The starting design was a 64-residue minibinder that laid its second and third helices against the addiction module toxin RelE from Streptomycetaceae. All structures and binding changes described here were computed by prediction, and none was measured.

Target sequence: MTADRPWSIDFPERLNEVFAHLSPGERHAIYDALKLLADDPRAGAEEPVTGAELRRQLTAPAEDSGGRVTILYRIHDDETRLELIWFLAGP

Starting binder: QDFPLPENPTPEQKEKYIKEVKKYLEGYSDINIKFGAKLIEKEEDVEKAYIIAAFAHRTVKENQ

Backbone model:
Amino acid sequence: MTADRPWSIDFPERLNEVFAHLSPGERHAIYDALKLLADDPRAGAEEPVTGAELRRQLTAPAEDSGGRVTILYRIHDDETRLELIWFLAGP
Amino acid sequence: QDFPLPENPTPEQKEKYIKEVKKYLEGYSDINIKFGAKLIEKEEDVEKAYIIAAFAHRTVKENQ
């Protein structure tokens, strides 16, 4: 068996409250972005804040609000894992 | 404005920055921004709290 696995996504519990305050369309846009990142973790732009491999991904506009969400995440190459850190929707 | 982000912060500098960013975010009326302060407060790992604080501070400043 030679099929590669997609990257696993670590969704920490502390993000649940933020996620719950997003609209259904914003939540859907996040899921679509995460599917893309699971296949291409480096699709997001580099975030220059720290020396860690941090990236930010902007979602497509949500179908209900038209808003976009910025996803901050960290790549763990040695574990084939993406760690979600923060969601920040526009006003 | 506020303190600039240090280039190789000590753990003490990170804790100071985290506290200052938390106060900054708590000053907003926007509930999503205030939740950033609550997330920082609940984060026990100083390195993760610092990353969240730096990201939130930069992102909120860019929206002004």

On the binder's second helix, Phe35 rested on the target's helical residues Glu17, Val18 and His21, and Leu39 met target Arg14, Leu15 and Trp86. In the following loop, binder Glu43 formed a salt bridge with target Arg14. The third helix crossed the target's strands, placing Ile51 on target Leu54, Ile52 on Ile85 and Thr59 on Leu88, while its Phe55 sat among target Glu47, Thr70, Leu72 and Trp86. Binder Lys48 and Arg58 paired with target Glu83 and Glu47, respectively, though each also lay near a target arginine.

In trial 1, F35L was predicted to boost binding greatly. Leucine kept the phenylalanine's partners on the target helix, Glu17, Val18 and His21, and binder Ile52 gained contact with target Trp86. The smaller side chain may have let the binder settle more closely, although the unchanged local contacts left the size of the gain unexplained. Leu35 became part of the baseline, the best design so far and the parent of the next variant.

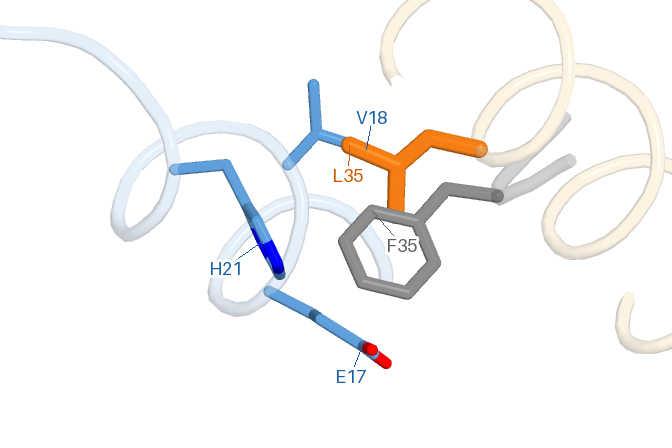
F35L beside target Glu17, Val18 and His21, with the old side chain in gray, the new one in orange and target residues in blue. Each close-up shows one of several predicted models, with close polar atoms joined by dashes; the description keeps to bonds found in a majority of the models.

Trial 2 made D30S+L35M+E44K+E47D, and predicted binding was weaker. Met35 still reached target Glu17 and Val18 but lost His21. Binder Ile52 also left target Trp86, while Leu39 picked up target Val18. Binder positions 30, 44 and 47 had little or no contact before or after, making methionine the natural suspect, though the others could have acted through the fold or its charge. The baseline stayed as it was.

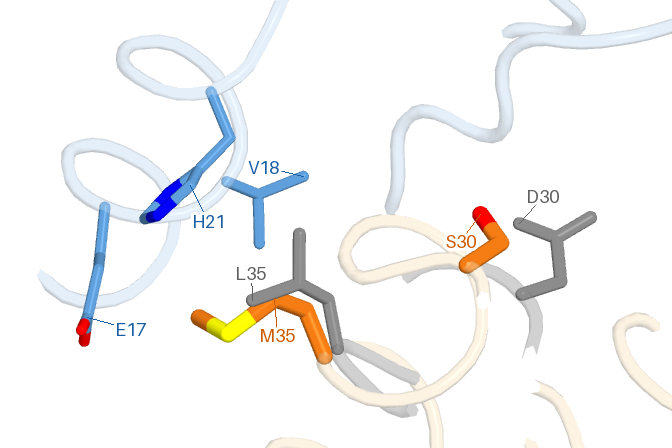
L35M and D30S, with target Glu17, Val18 and His21.

The G36T+L39V pair of trial 3 was predicted to be advantageous. Gly36 had only grazed target Trp86, whereas threonine packed against it and made a hydrogen bond to it, a good use of a side chain with both a methyl and a hydroxyl. One helical turn along, Val39 kept target Arg14 and Trp86 but gave up Leu15. Farther away, binder Thr59 gained a hydrogen bond and Glu62 a salt bridge, both to target Arg56, while binder Ala56 lost target Trp86. Adding bulk at one position and trimming the other may have been complementary, and both replacements were carried forward.

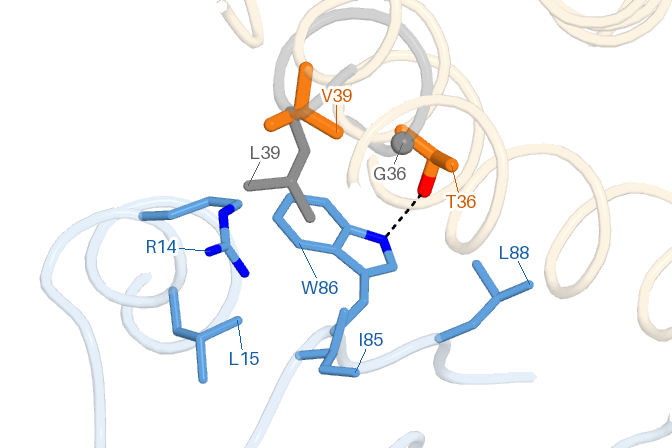
G36T and L39V near target Arg14, Leu15, Ile85, Trp86 and Leu88.

With T36D in trial 4, predicted binding was far weaker. The binder could no longer be placed reliably, so there were no new contacts to read. Aspartate would have removed threonine's methyl and set a negative charge against the ring of target Trp86, where shedding water is probably costly. Thr36 stayed.

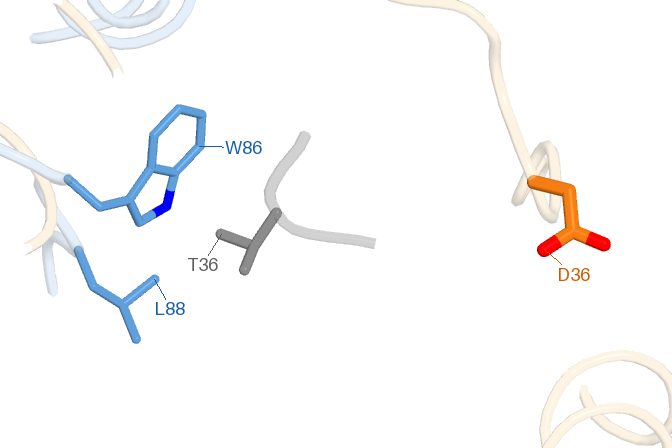
T36D laid onto the earlier design's pose, beside target Trp86 and Leu88.

Trial 5, T36G+R58D, was predicted to be very damaging, and it gave no dependable complex. Glycine removed the side chain that had engaged target Trp86, and aspartate reversed the charge of a residue that had bridged to target Glu47 and rested on Pro48. Repulsion from that glutamate was plausible, as was a gap left by glycine beside the shortened binder Val39, but the two effects could not be separated. Neither replacement was kept.

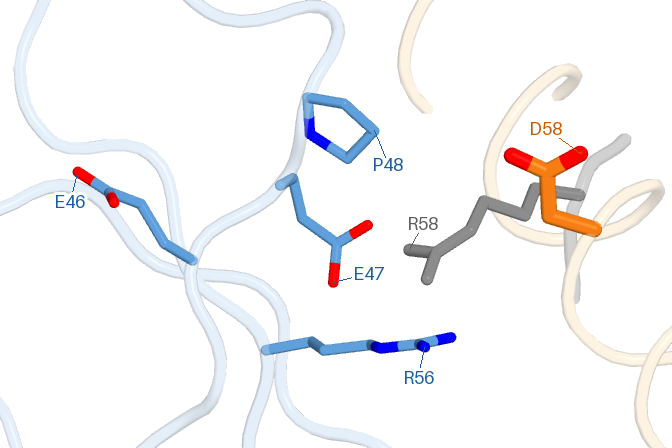
R58D with target Glu46, Glu47, Pro48 and Arg56.

L5E+I31S, in trial 6, left predicted binding about the same. In the binder's opening loop, Leu5 had only brushed target Pro48, while Glu5 lay against target Val49 and hydrogen-bonded to the backbone of Thr50. On the second helix, Ser31 surrendered most of isoleucine's contact with target His21. A gain and a loss may have cancelled, or both may have mattered little, and the baseline was retained.

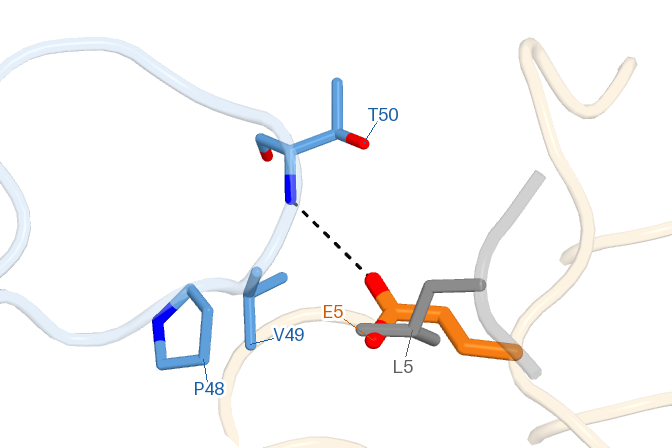
L5E beside target Pro48, Val49 and Thr50.

In trial 7, N32I was predicted to be tolerated, with no clear gain. Asn32, on the second helix, had touched target Ala89, and isoleucine instead reached target Val18, His21 and Leu88. That largely nonpolar patch seemed a sensible home for it, but binder Phe55 lost contact with target Glu47 at the same time. The new packing did not earn it a place in the baseline.

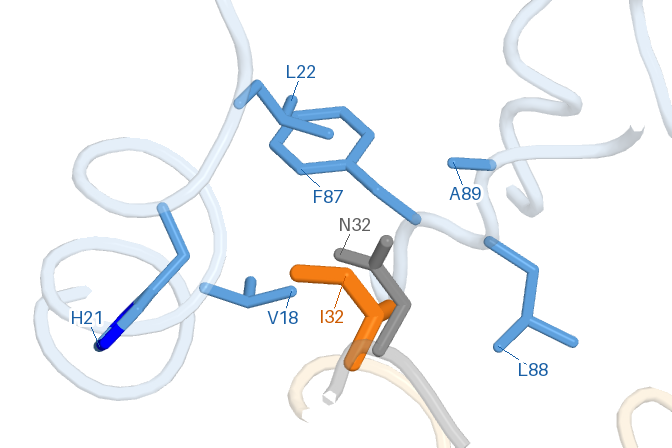
N32I among target Val18, His21, Leu88 and Ala89.

The F55Y variant of trial 8 was predicted to bind much more weakly. Tyrosine retained target Glu47, Arg56, Leu72 and Leu88 but lost Thr70 and Trp86. The disturbance spread, as binder Thr59 lost its hydrogen bond to target Arg56 and its contact with Leu88, and binder Val39 left target Arg14. New contacts from binder Asn32 to target Leu88 and Ala89 did not compensate. Since the only chemical difference was a hydroxyl, the site probably lacked either room or a polar partner at the ring's tip. Phe55 remained.

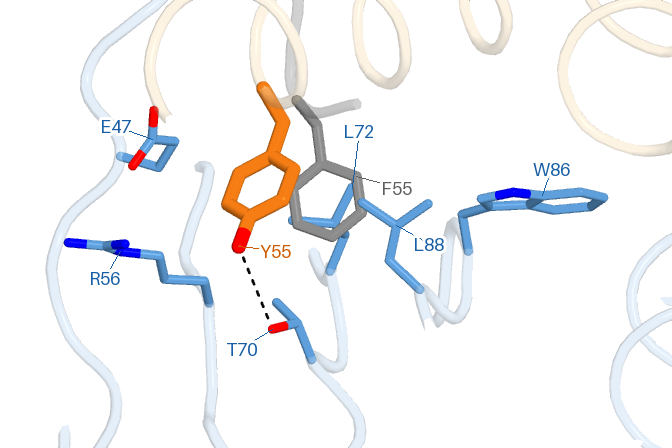
F55Y among target Glu47, Arg56, Thr70, Leu72, Trp86 and Leu88.

Trial 9 combined L35I+I51Q and was predicted to diminish binding sharply. No trustworthy arrangement emerged, and the pair was dropped. Isoleucine branches closer to the backbone than leucine and may have fitted poorly against target Glu17, Val18 and His21, while glutamine put a polar amide where Ile51 had covered target Leu54. Either could have been responsible.

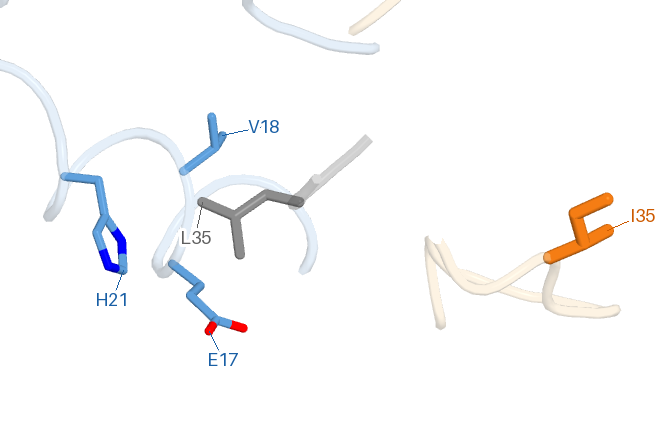
L35I laid onto the earlier design's pose, with target Glu17, Val18 and His21.

For N32I+K48V+I51Y+T59Y in trial 10, predicted binding was stronger. Ile32 exchanged target Ala89 for Val18 and Leu88. Val48 made only glancing contacts, giving up lysine's salt bridge to target Glu83 but also removing a positive charge from beside target Arg14 and Arg74. Tyr51 kept target Leu54 and spread onto Val49 and Ala52 in the same loop. Tyr59 stayed on target Leu88 and traded a hydrogen bond with Arg56 for one to the backbone of Gly90. Broader packing and less repulsion could both have helped, but the credit belonged to the set, particularly as N32I alone had been neutral. All four entered the baseline.

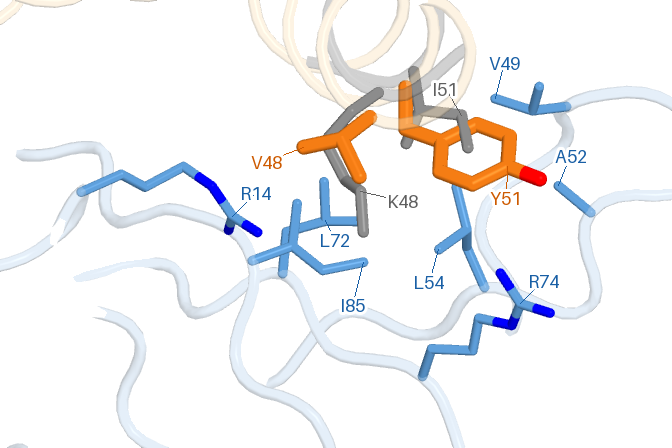
I51Y and K48V with target Arg14, Val49, Ala52, Leu54, Arg74 and Ile85.

Trial 11, I32M+L35Y, made little difference to predicted binding and was not adopted. Met32 added target Leu22 to Val18 and Leu88, and Tyr35 kept leucine's partners on the target helix, while binder Glu43 lost its salt bridge to target Arg14. An aromatic ring could therefore be accommodated at binder position 35, at least alongside Met32, so size alone seemed an incomplete explanation for trial 1.

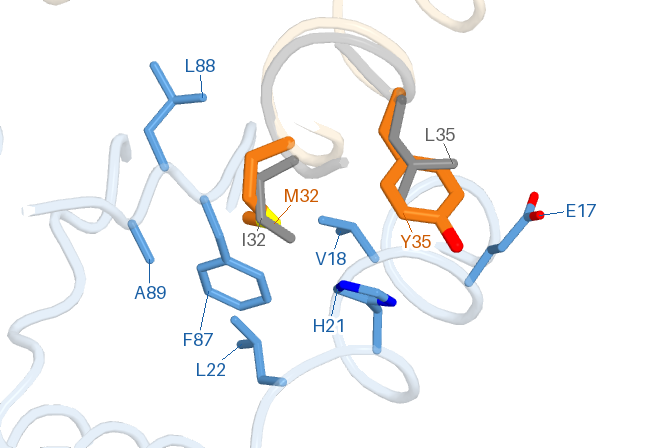
I32M and L35Y against target Glu17, Val18, His21, Leu22 and Leu88.

In trial 12, I32N+L35F+V39L+Y59T was predicted to be severely damaging. These returns to starting residues altered the contacts with the target helix, Trp86 and Leu88 together, and removed the tyrosine that had bonded to target Gly90. The variant had no convincing placement and was set aside. Because the same residues had formed an interface in the starting design, their effect probably depended on their neighbours.

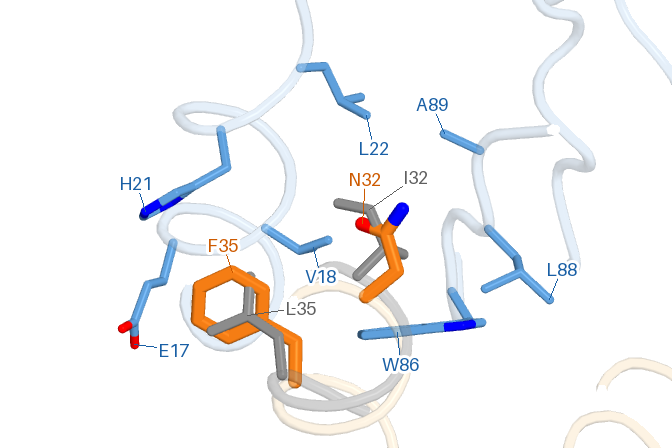
L35F and I32N with target Glu17, Val18, His21, Leu88 and Ala89.

Predicted binding was much weaker for V48P+A54L+F55I+R58M in trial 13. All four lay on the binder's third helix, and without a reliable model of the complex the causes could only be inferred. Proline might have strained the helix, and leucine might have crowded target Val49. Isoleucine was unlikely to match the ring's reach across target Thr70, Leu72, Trp86 and Leu88, and methionine could not form a salt bridge with target Glu47. The baseline stood.

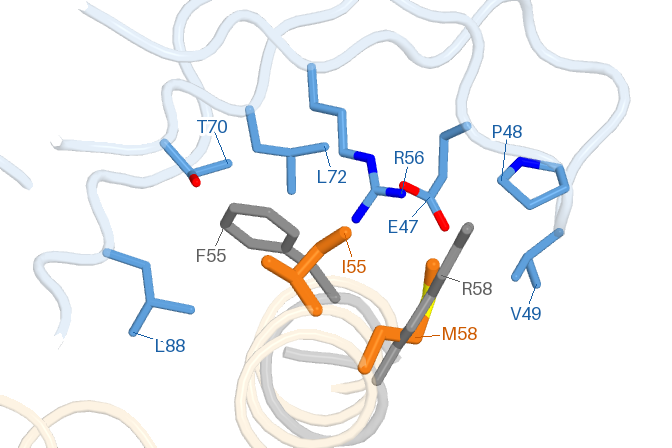
F55I and R58M near target Glu47, Pro48, Arg56, Thr70, Leu72 and Leu88.

Y51F, in trial 14, was predicted to be roughly neutral. Without the hydroxyl, the ring kept target Leu54 but moved from Val49 and Ala52 to Thr50, Arg55, Leu72 and Ile85. Binder Asp45 gained a salt bridge with target Arg74, while binder Lys38 lost one with target Glu17 and binder Ile32 left target Leu88. The hydroxyl appeared dispensable, though Tyr51 stayed in the baseline.

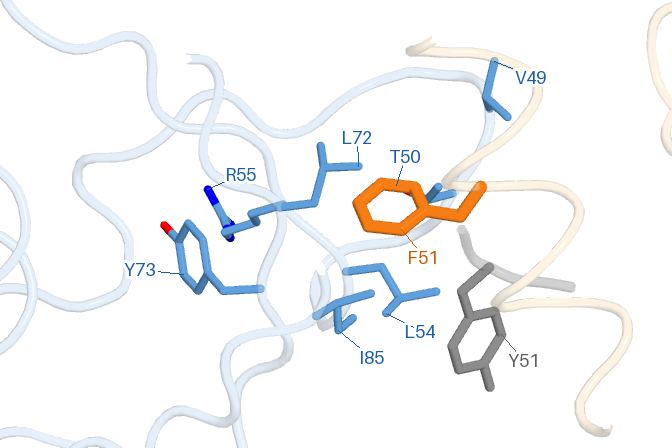
Y51F among target Val49, Thr50, Leu54, Arg55, Leu72 and Ile85.

Trial 15 introduced V39L alone, which was predicted to diminish binding greatly. Valine had fitted against target Arg14 and Trp86, and with leucine the binder found no well-defined position. Leucine had occupied this site earlier, when binder residue 36 was glycine, so Thr36 may have taken up the room it needed near the tryptophan. This replacement could also have been enough to explain trial 12. Val39 was kept.

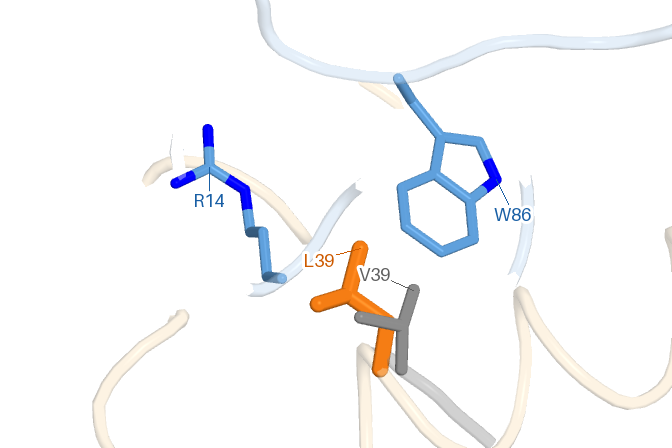
V39L beside target Arg14 and Trp86.

The trial 16 variant, A56F+R58K+Y59I+Q64R, was predicted to bind far more weakly. Its docking was too uncertain to interpret, and it was discarded. Phenylalanine added considerable bulk where Ala56 had just reached target Leu88, lysine shortened the reach toward target Glu47, and isoleucine lacked a side-chain group to bond with target Gly90. Arginine added charge near target Pro91. No single cause could be assigned.

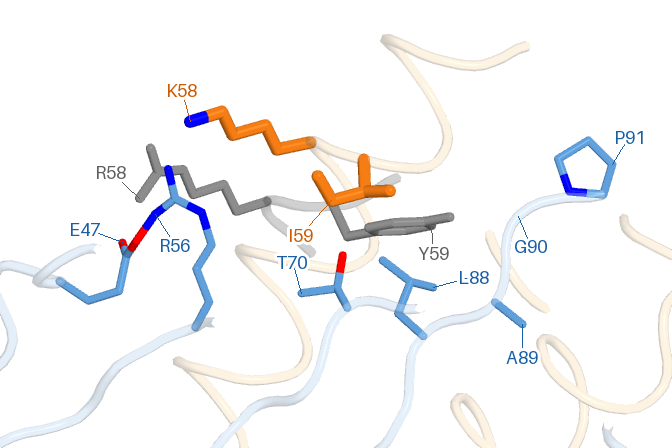
Y59I and R58K with target Glu47, Arg56, Leu88 and Gly90.

In trial 17, Y51I was predicted to be tolerated without improving on the baseline. Isoleucine held target Leu54 and touched Ile85 in place of Val49 and Ala52. Binder Thr36 gained target Leu88, while binder Glu43 and Tyr50 lost target Arg14 and Val49, respectively. Tyrosine stayed, but with isoleucine and phenylalanine faring similarly, covering target Leu54 with a nonpolar surface looked like the shared requirement.

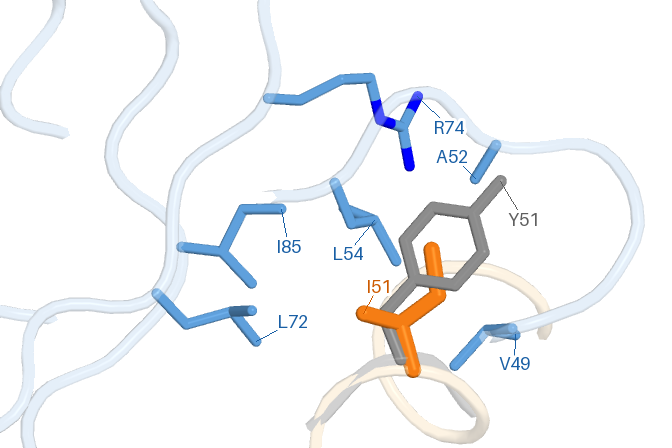
Y51I near target Val49, Ala52, Leu54 and Ile85.

With E43W in trial 18, predicted binding became far weaker, and no credible complex remained. The binder's loop glutamate had paired with target Arg14, but that bridge had vanished in trials 11 and 17 without an evident penalty. The bulky indole, or the complete removal of negative charge near the arginine, may thus have mattered more than the bridge itself. Glu43 was retained.

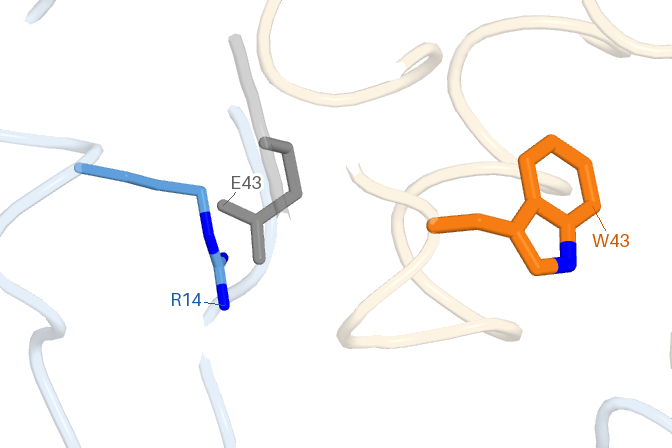
E43W laid onto the earlier design's pose, next to target Arg14.

Trial 19, Q64W, was predicted to boost binding. The binder's terminal glutamine had scarcely reached target Pro91, whereas tryptophan lay against both Gly90 and Pro91, and binder Ala54 closed onto target Val49. A flat indole suits a proline ring and the exposed backbone of glycine, so it plausibly extended the interface at its edge. Trp64 was carried forward.

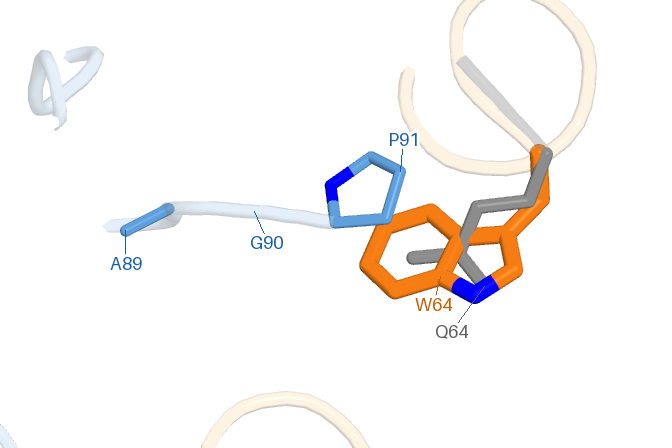
Q64W with target Ala89, Gly90 and Pro91.

That variant was the best overall, carrying N32I+L39V+F35L+G36T on the second helix, K48V+I51Y+T59Y on the third and Q64W at the terminus. It had a confidently modelled interface and was predicted to bind far more tightly than the starting design.

Final binder: QDFPLPENPTPEQKEKYIKEVKKYLEGYSDIIIKLTAKVIEKEEDVEVAYYIAAFAHRYVKENW

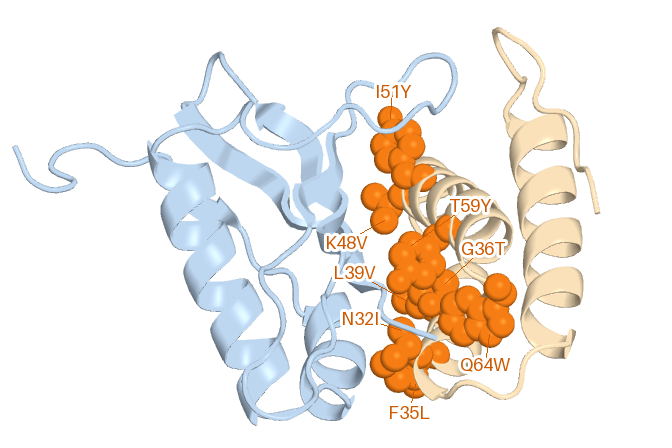
The whole final complex, with the target in pale blue, the binder in pale orange and side chains that differ from the start as orange spheres.

Taken together, the predictions favored a closely fitted, mostly nonpolar face around target Trp86 and Leu88. On the binder's second helix, that meant leucine at 35 against the target helix, with threonine at 36 and compact valine at 39 against the tryptophan. On the third, it meant phenylalanine at 55 over target Thr70, Leu72, Trp86 and Leu88, supported by binder Ile52. There was more freedom at binder position 51, which accepted isoleucine, phenylalanine or tyrosine, and apparently at 32. The target's terminal residues were covered by binder Trp64 and Tyr59, although the latter, like Val48, was favored only as part of a set. The predictions argued against aspartate at 36, leucine at 39 alongside Thr36, tryptophan in place of Glu43, and a hydroxyl on the ring at 55. Keeping binder Arg58 near target Glu47 and Pro48 also looked prudent, though it was never replaced on its own.